# A nanobody against acyl carrier protein

A methionine on a short helix sits in the middle of this site on an alphaproteobacterial acyl carrier protein, flanked by a loop tyrosine and a second helix. The reported effects on binding are plausible, but they and the structures are only predictions.

Target: MASVKEIVLGAIKDINEDLDMEQFANPTDETPLYGDESELDSLSLVMLVGETEARINDEFDKAIVIASEKAMSMRNSPFRSIGALVEFIEGELAEA

Starting nanobody, numbered sequentially: EVQLVESGGGLVQAGGSLRLSCVASGITLSDFQNAWYRQPPGNERDWVATIFVTTTFYADSVKGRFTVSRDNAKNTLYLQMNSLEPEDTATYYCWDLDYDIWGQGTLVTVSS

Co-folded model of the target and the binder:
Amino acid sequence: MASVKEIVLGAIKDINEDLDMEQFANPTDETPLYGDESELDSLSLVMLVGETEARINDEFDKAIVIASEKAMSMRNSPFRSIGALVEFIEGELAEA
Amino acid sequence: EVQLVESGGGLVQAGGSLRLSCVASGITLSDFQNAWYRQPPGNERDWVATIFVTTTFYADSVKGRFTVSRDNAKNTLYLQMNSLEPEDTATYYCWDLDYDIWGQGTLVTVSS
């Protein structure tokens, strides 16, 4: 059974395969997903979120939603970094 | 200079409508996430609505009454408020994710 982090990194790897972005060459929890420090455009971020959601739901047999009202109401956005996204997803799975 | 400026607030009777604007200057509004928050008198700032790329999200208390939109050509975020109720009375703030900044707010007062 793959971990949440492994699934997120796998989705990033697949999306980055043709784009070769430096920020994802050696990803860490602090690797940004948006803003001035990220080469990921808004369309690619949406695709990453959707692919991650699909893989998570398939792996854990769940129906969580990552781009949800809960995520959108948080001042400390789950979309700022890999670590923030992983932490948010782990929280959602624990509550599902 | 980098700032967000809210406008369009005022006094309105219950059942009425207002349109709020938030104009960004010195920066370009985020193409990821912008939001409206509000602070009722004597209370903490509450989330109202978010536009995430092109998808919109709303707090339960405003669903069906408020609509958030963004006009990138005018560098402006909007909040259309319909069927206003006295509990909507608050100072309304816009927020931009990329720069993590707030405007000074615009006061909305809804009287019965």
């Amino acid at each position: 059974m793959a971990s949440v982090k492994e699934i997120v990194l796998g989705a990033i790897k697949d999306i980055n395969e043709d784009l070769d972005m430096e920020q994802f060459a050696n990803p860490t929890d602090e690797t940004p997903l948006y803003g001035d420090e990220s080469e990921l455009d808004s369309l690619s971020l949406v695709m990453l979120v959707g692919e991650t959601e699909a893989r998570i739901n398939d792996e854990f047999d769940k129906a969580i939603v990552i781009a949800s009202e809960k995520a959108m109401s948080m001042r400390n956005s789950p979309f700022r970094s890999i670590g923030a996204l992983v932490e948010f997803i782990e929280g959602e799975l624990a509550e599902a | 200079e980098v700032q967000l400026v809210e406008s369009g607030g005022g006094l309105v009777q219950a059942g009425g409508s207002l349109r709020l604007s938030c104009v960004a200057s010195g920066i370009t509004l985020s193409d990821f996430q912008n939001a409206w928050y509000r602070q009722p008198p004597g209370n903490e700032r509450d989330w109202v609505a978010t536009i995430f790329v092109t998808t919109t999200f709303y707090a339960d208390s405003v669903k069906g009454r408020f609509t958030v939109s963004r006009d990138n050509a005018k560098n402006t975020l909007y909040l259309q408020m319909n069927s206003l109720e006295p509990e909507d009375t608050a100072t309304y703030y816009c927020w931009d994710l990329d720069y993590d900044i707030w405007g000074q707010g615009t006061l909305v007062t809804v009287s019965s």

Initially, the binder's CDR2 and framework surround target M72, while CDR1 and CDR3 meet target Y34. Each mutant is compared with the baseline, the best design so far.

## CDR3 and the target's loops

Once L97I and D100N are introduced into CDR3, predicted binding is neither tighter nor weaker. I97 keeps leucine's packing on target Y34, adds a backbone hydrogen bond to it and reaches S77. Neutral N100 gives up the salt bridge to target R75, so gains and losses may cancel.

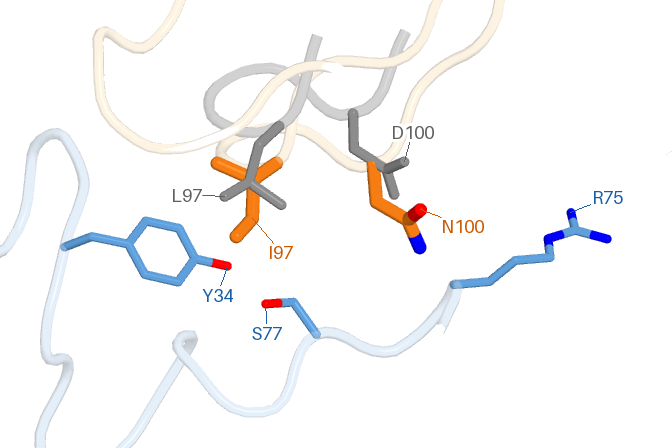
L97I and D100N near target Y34, R75 and S77, with old side chains gray, new ones orange and target residues blue. The close-ups each come from a single predicted structure, whose polar contacts are dashed; the discussion ignores those that don't recur across predictions.

The binder with L97V alone matches the baseline in predicted affinity. The shorter valine still rests against target Y34, and the starting design stays in place.

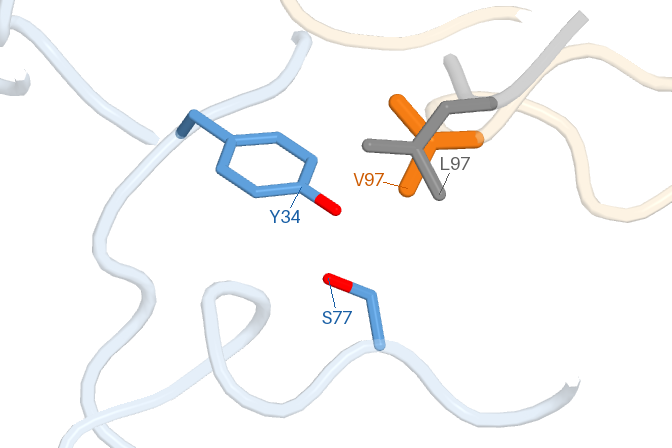
L97V beside target Y34 and S77.

## Around M72 and Y34

The F57Y, Y99H mutant has a tighter predicted grip and becomes the baseline. In CDR2, Y57 keeps a ring against target S68, E69 and M72 and adds a hydrogen bond to the A67 backbone. In CDR3, H99 only grazes target D36, as tyrosine did. The new bond is a plausible cause, but the replacements are not separated.

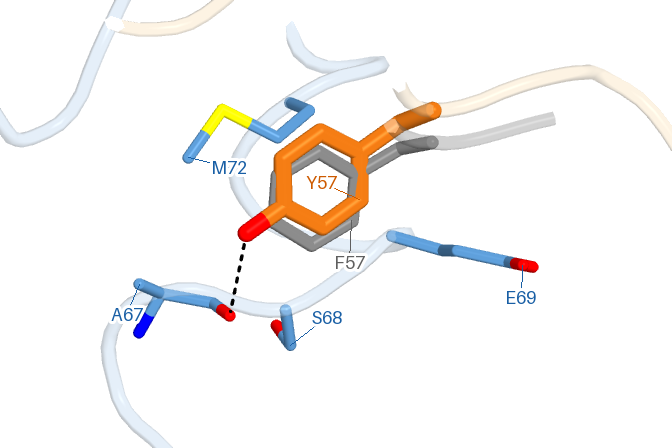
F57Y with target A67, S68, E69 and M72.

Taken together, F32L and Y57F appear binding-neutral in the model and are not kept. In CDR1, L32 retains packing on target Y34, S42 and L45 but leaves D41. F57 loses the A67 hydrogen bond, while binder D31 gains one to Y34, perhaps compensating.

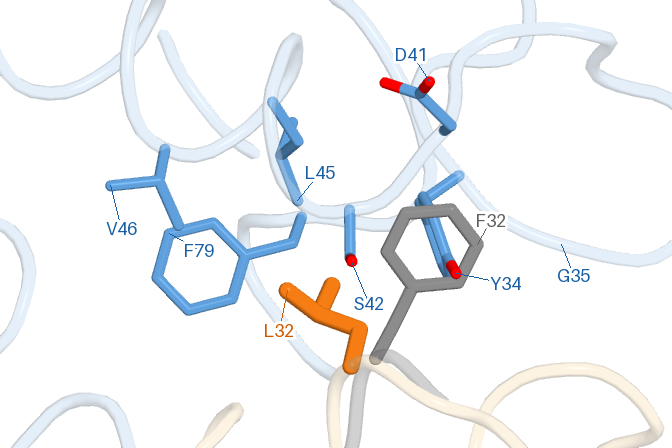
F32L among target Y34, D41, S42 and L45.

The Y57M change is predicted to hurt binding severely. No reliable pose emerges, so the new contacts are unknown. A flexible methionine probably cannot replace the flat ring that covers target S68, E69 and M72.

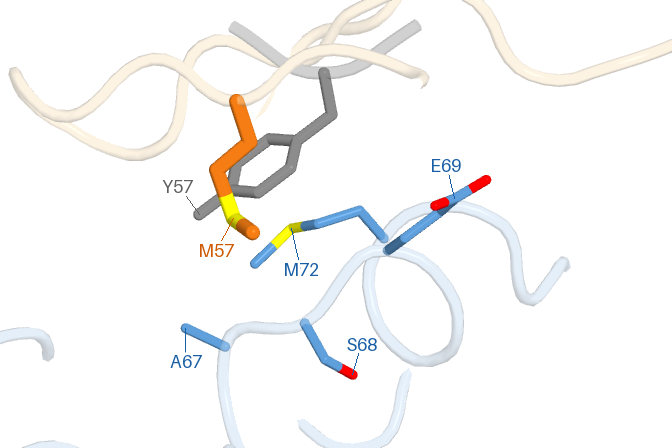
Y57M near target A67, S68, E69 and M72.

Once T50S enters CDR2, modelled affinity is about the same, and threonine stays. Serine still touches target M72 but loses the hydrogen bond to its backbone, while binder Q33 picks up packing there. That bond seems dispensable here.

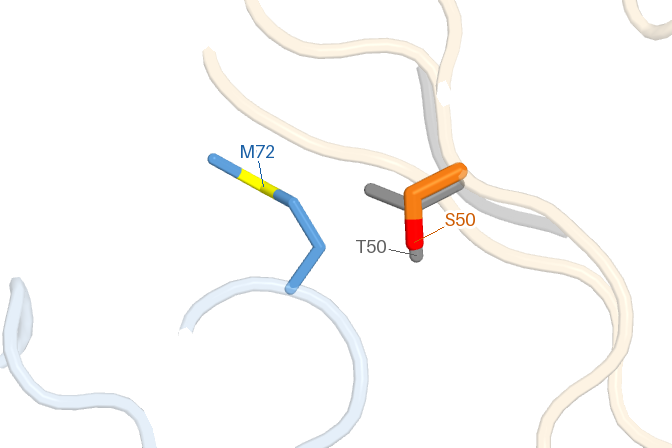
T50S against target M72.

The binder with Y57H and L97F underperforms the baseline in prediction. The smaller H57 keeps only target M72, losing S68, E69 and the A67 bond. F97 extends beyond target Y34 and S77 to F79 and R80, but these added contacts do not rescue the pair.

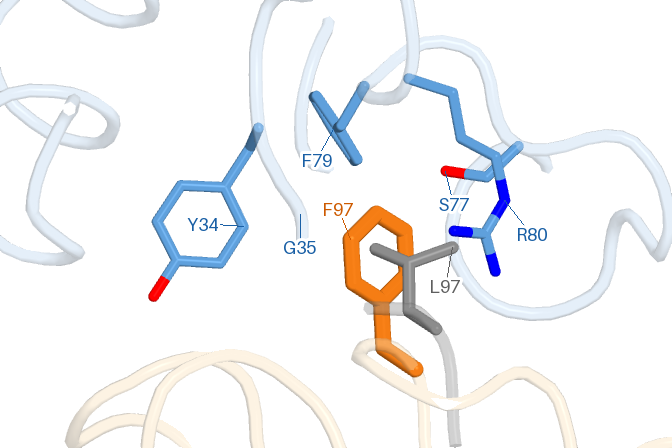
L97F among target Y34, S77, F79 and R80.

## The S42 helix and the Y34 loop

The V53Y mutant's computed grip is tighter, making it the new baseline. Valine in this CDR2 position touches target S42 and V46, and tyrosine also reaches L43, probably covering more of the helix's hydrophobic face. Binder S30 and D31 also gain hydrogen bonds to target Y34.

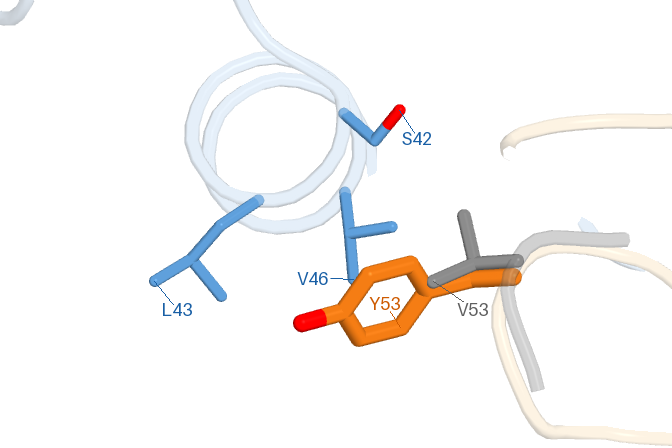
V53Y against target S42, L43 and V46.

Taken together, D98H and D100F in CDR3 appear to disfavor binding in the model. H98 stays on target Y34 and G35 and removes a negative charge near D36. F100, however, trades a salt bridge, by now with target R80, for packing on G35 and R80. That trade may be costly, and binder Y53 also loses target S42 and L43.

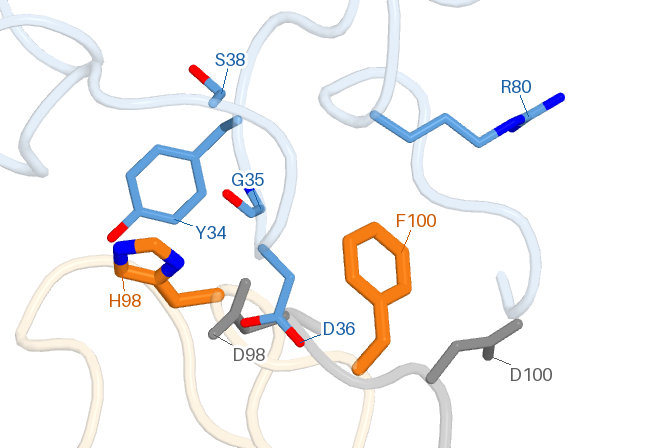
D98H and D100F near target Y34, G35, D36 and R80.

The combined S30D and F32L change in CDR1 is predicted to help binding, and both replacements carry forward. D30 keeps serine's hydrogen bond to target Y34 and adds packing against it. L32 holds target Y34, S42 and L45 while releasing V46 and F79. A closer fit around Y34 may explain the gain, though neither replacement is tested alone.

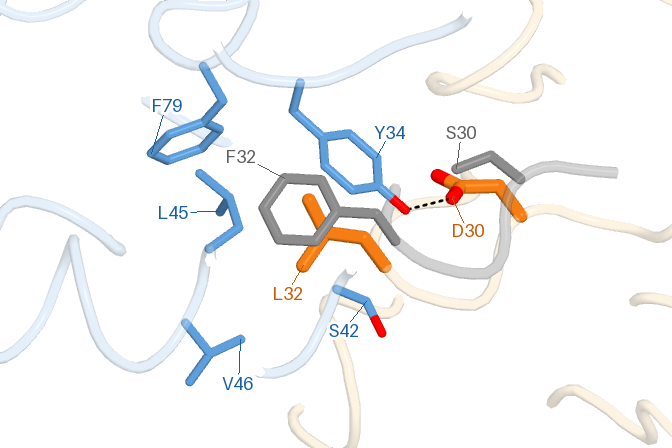
F32L and S30D around target Y34, S42 and L45.

## The M72 helix and neighboring loops

Once Y57Q is introduced, the binder is predicted to be far weaker. Glutamine hydrogen-bonds to the backbone of target A67 and E69 but loses the ring's packing on A67, S68, E69 and M72. Polar bonds alone seem a poor substitute for that coverage.

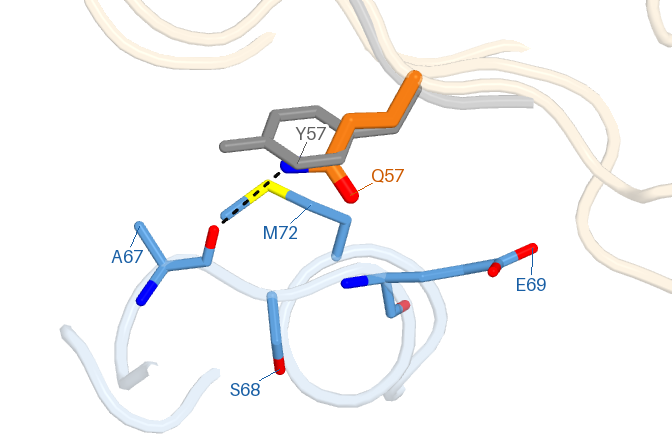
Y57Q beside target A67, S68, E69 and M72.

The binder with L97V, tried on this later background, outbinds the baseline in prediction and replaces it. Valine gives up leucine's packing on target Y34 and backbone bond to R80, only brushing S77. Meanwhile binder Y37 and W95 gain packing on target R75, and binder D98 on Y34. The earlier neutral result suggests that the benefit depends on the surrounding residues.

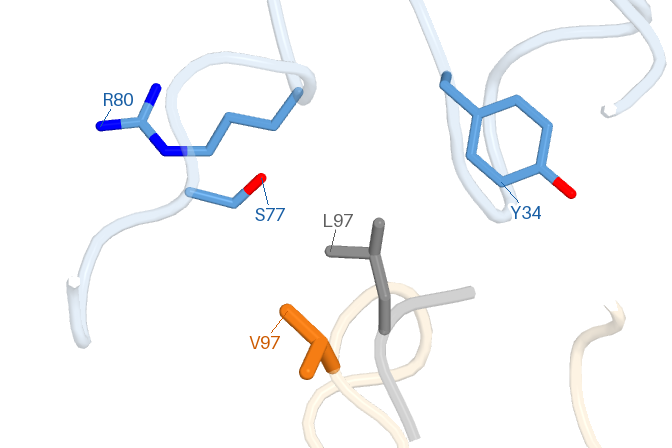
L97V near target Y34, S77 and R80.

The T50F, D98Y mutant has a looser predicted grip. F50 reaches target S73 but cannot make threonine's hydrogen bond to the M72 backbone. Y98 spreads from target Y34 to S77, F79 and R80, bonding to S77. The added bulk may displace the framework, since binder Y37 loses target S73 and R75, and W47 loses M72.

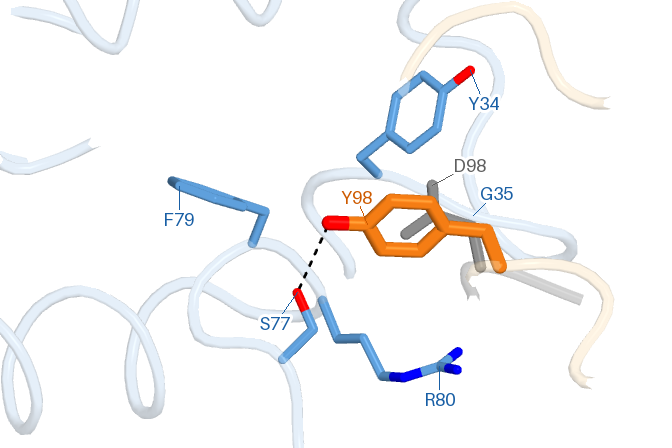
D98Y among target Y34, S77, F79 and R80.

## Where CDR1 and CDR2 meet the target

Taken on its own, D30Y appears to disfavor binding in the model. Aspartate both packs against and hydrogen-bonds to target Y34, whereas tyrosine bonds to D36 instead. Leaving Y34 is the likely cost.

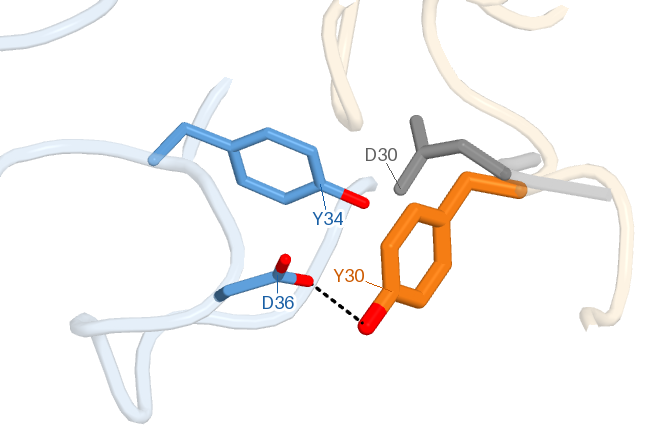
D30Y near target Y34 and D36.

The paired D31E and F52Y change hurts predicted binding. In CDR1, the longer E31 loses aspartate's hydrogen bond to target S42. In CDR2, Y52 keeps target A67, M72 and F79 and adds V46, but brings a hydroxyl into largely nonpolar surroundings. Either replacement could be responsible.

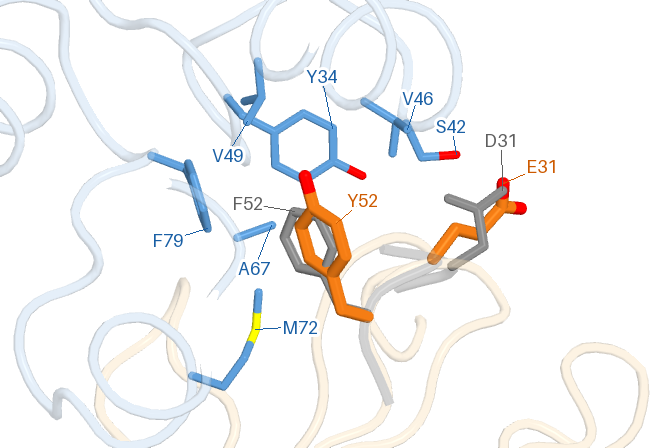
F52Y and D31E near target S42, V46, A67, M72 and F79.

Once Y53I is introduced, computed binding is far weaker. Isoleucine touches only target S42, losing L43 and V46, and binder D30 lets go of Y34. Like the earlier valine, it seems to lack the ring's reach.

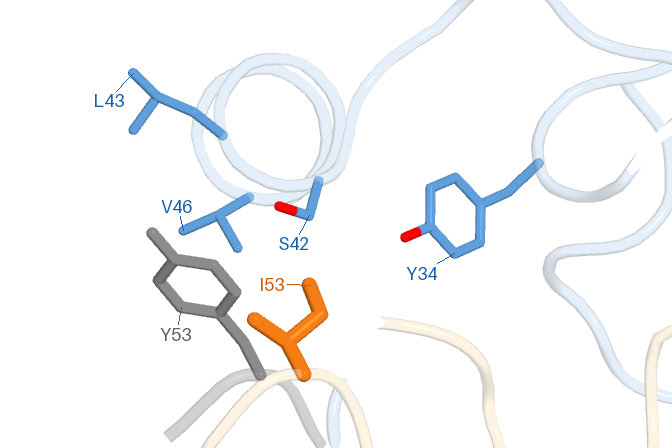
Y53I against target S42, L43 and V46.

The binder with Q33L and Y57N falls far below the baseline in prediction. No dependable pose is found. Q33 in CDR1 only skims target A71, M72, S77 and F79, whereas Y57 packs from A67 to M72. Losing the ring fits the other results at 57, although Q33L may contribute.

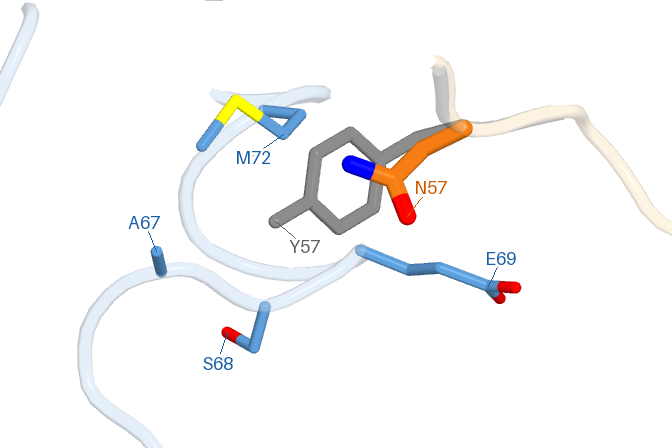
Y57N laid onto the baseline's pose, near target A67, S68, E69 and M72.

The L32I mutant's predicted grip is far looser. Isoleucine meets the same target residues as leucine, Y34, S42 and L45, so the contacts do not explain the drop. Branching next to the backbone may suit this loop poorly.

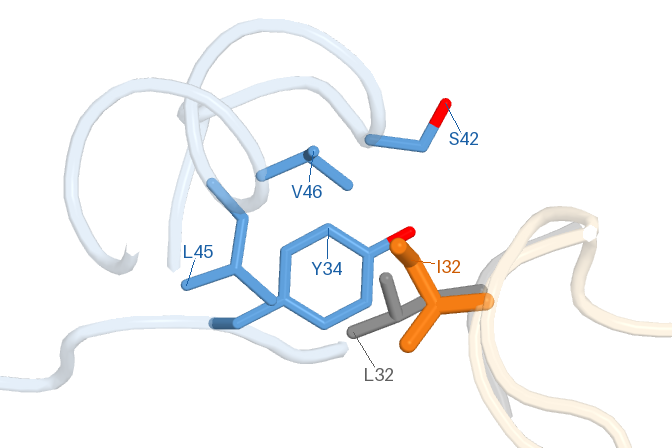
L32I among target Y34, S42 and L45.

## The whole interface

The best design carries S30D, F32L, V53Y, F57Y, L97V and Y99H. It is predicted to bind far better than the start, with a confidently modelled interface.

Final nanobody: EVQLVESGGGLVQAGGSLRLSCVASGITLDDLQNAWYRQPPGNERDWVATIFYTTTYYADSVKGRFTVSRDNAKNTLYLQMNSLEPEDTATYYCWDVDHDIWGQGTLVTVSS

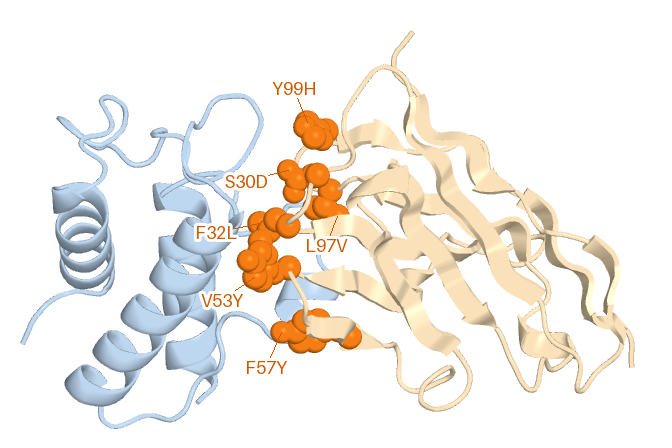
The final complex, with the target pale blue, the binder pale orange and side chains that differ from the start as orange spheres.

The predictions favor broad aromatic rings on the target's helices. Binder position 57 wants tyrosine, or possibly phenylalanine, over target S68, E69 and M72, and position 53 wants tyrosine across S42, L43 and V46. Binder W47, F52 and a small residue at 50 complete the packing around M72.

Around target Y34 and S42, the models favor short hydrogen-bonding aspartates at binder positions 30 and 31, with leucine or phenylalanine at 32. A compact valine at 97 suits the final background, where binder Y37 and W95 rest on target R75.

The predictions argue against methionine or glutamine at 57, isoleucine at 32 or 53, and tyrosine at 30. Histidine or asparagine at 57, and added aromatic bulk at 50, 97, 98 or 100, also fare poorly, but only in paired replacements, so those warnings are less certain.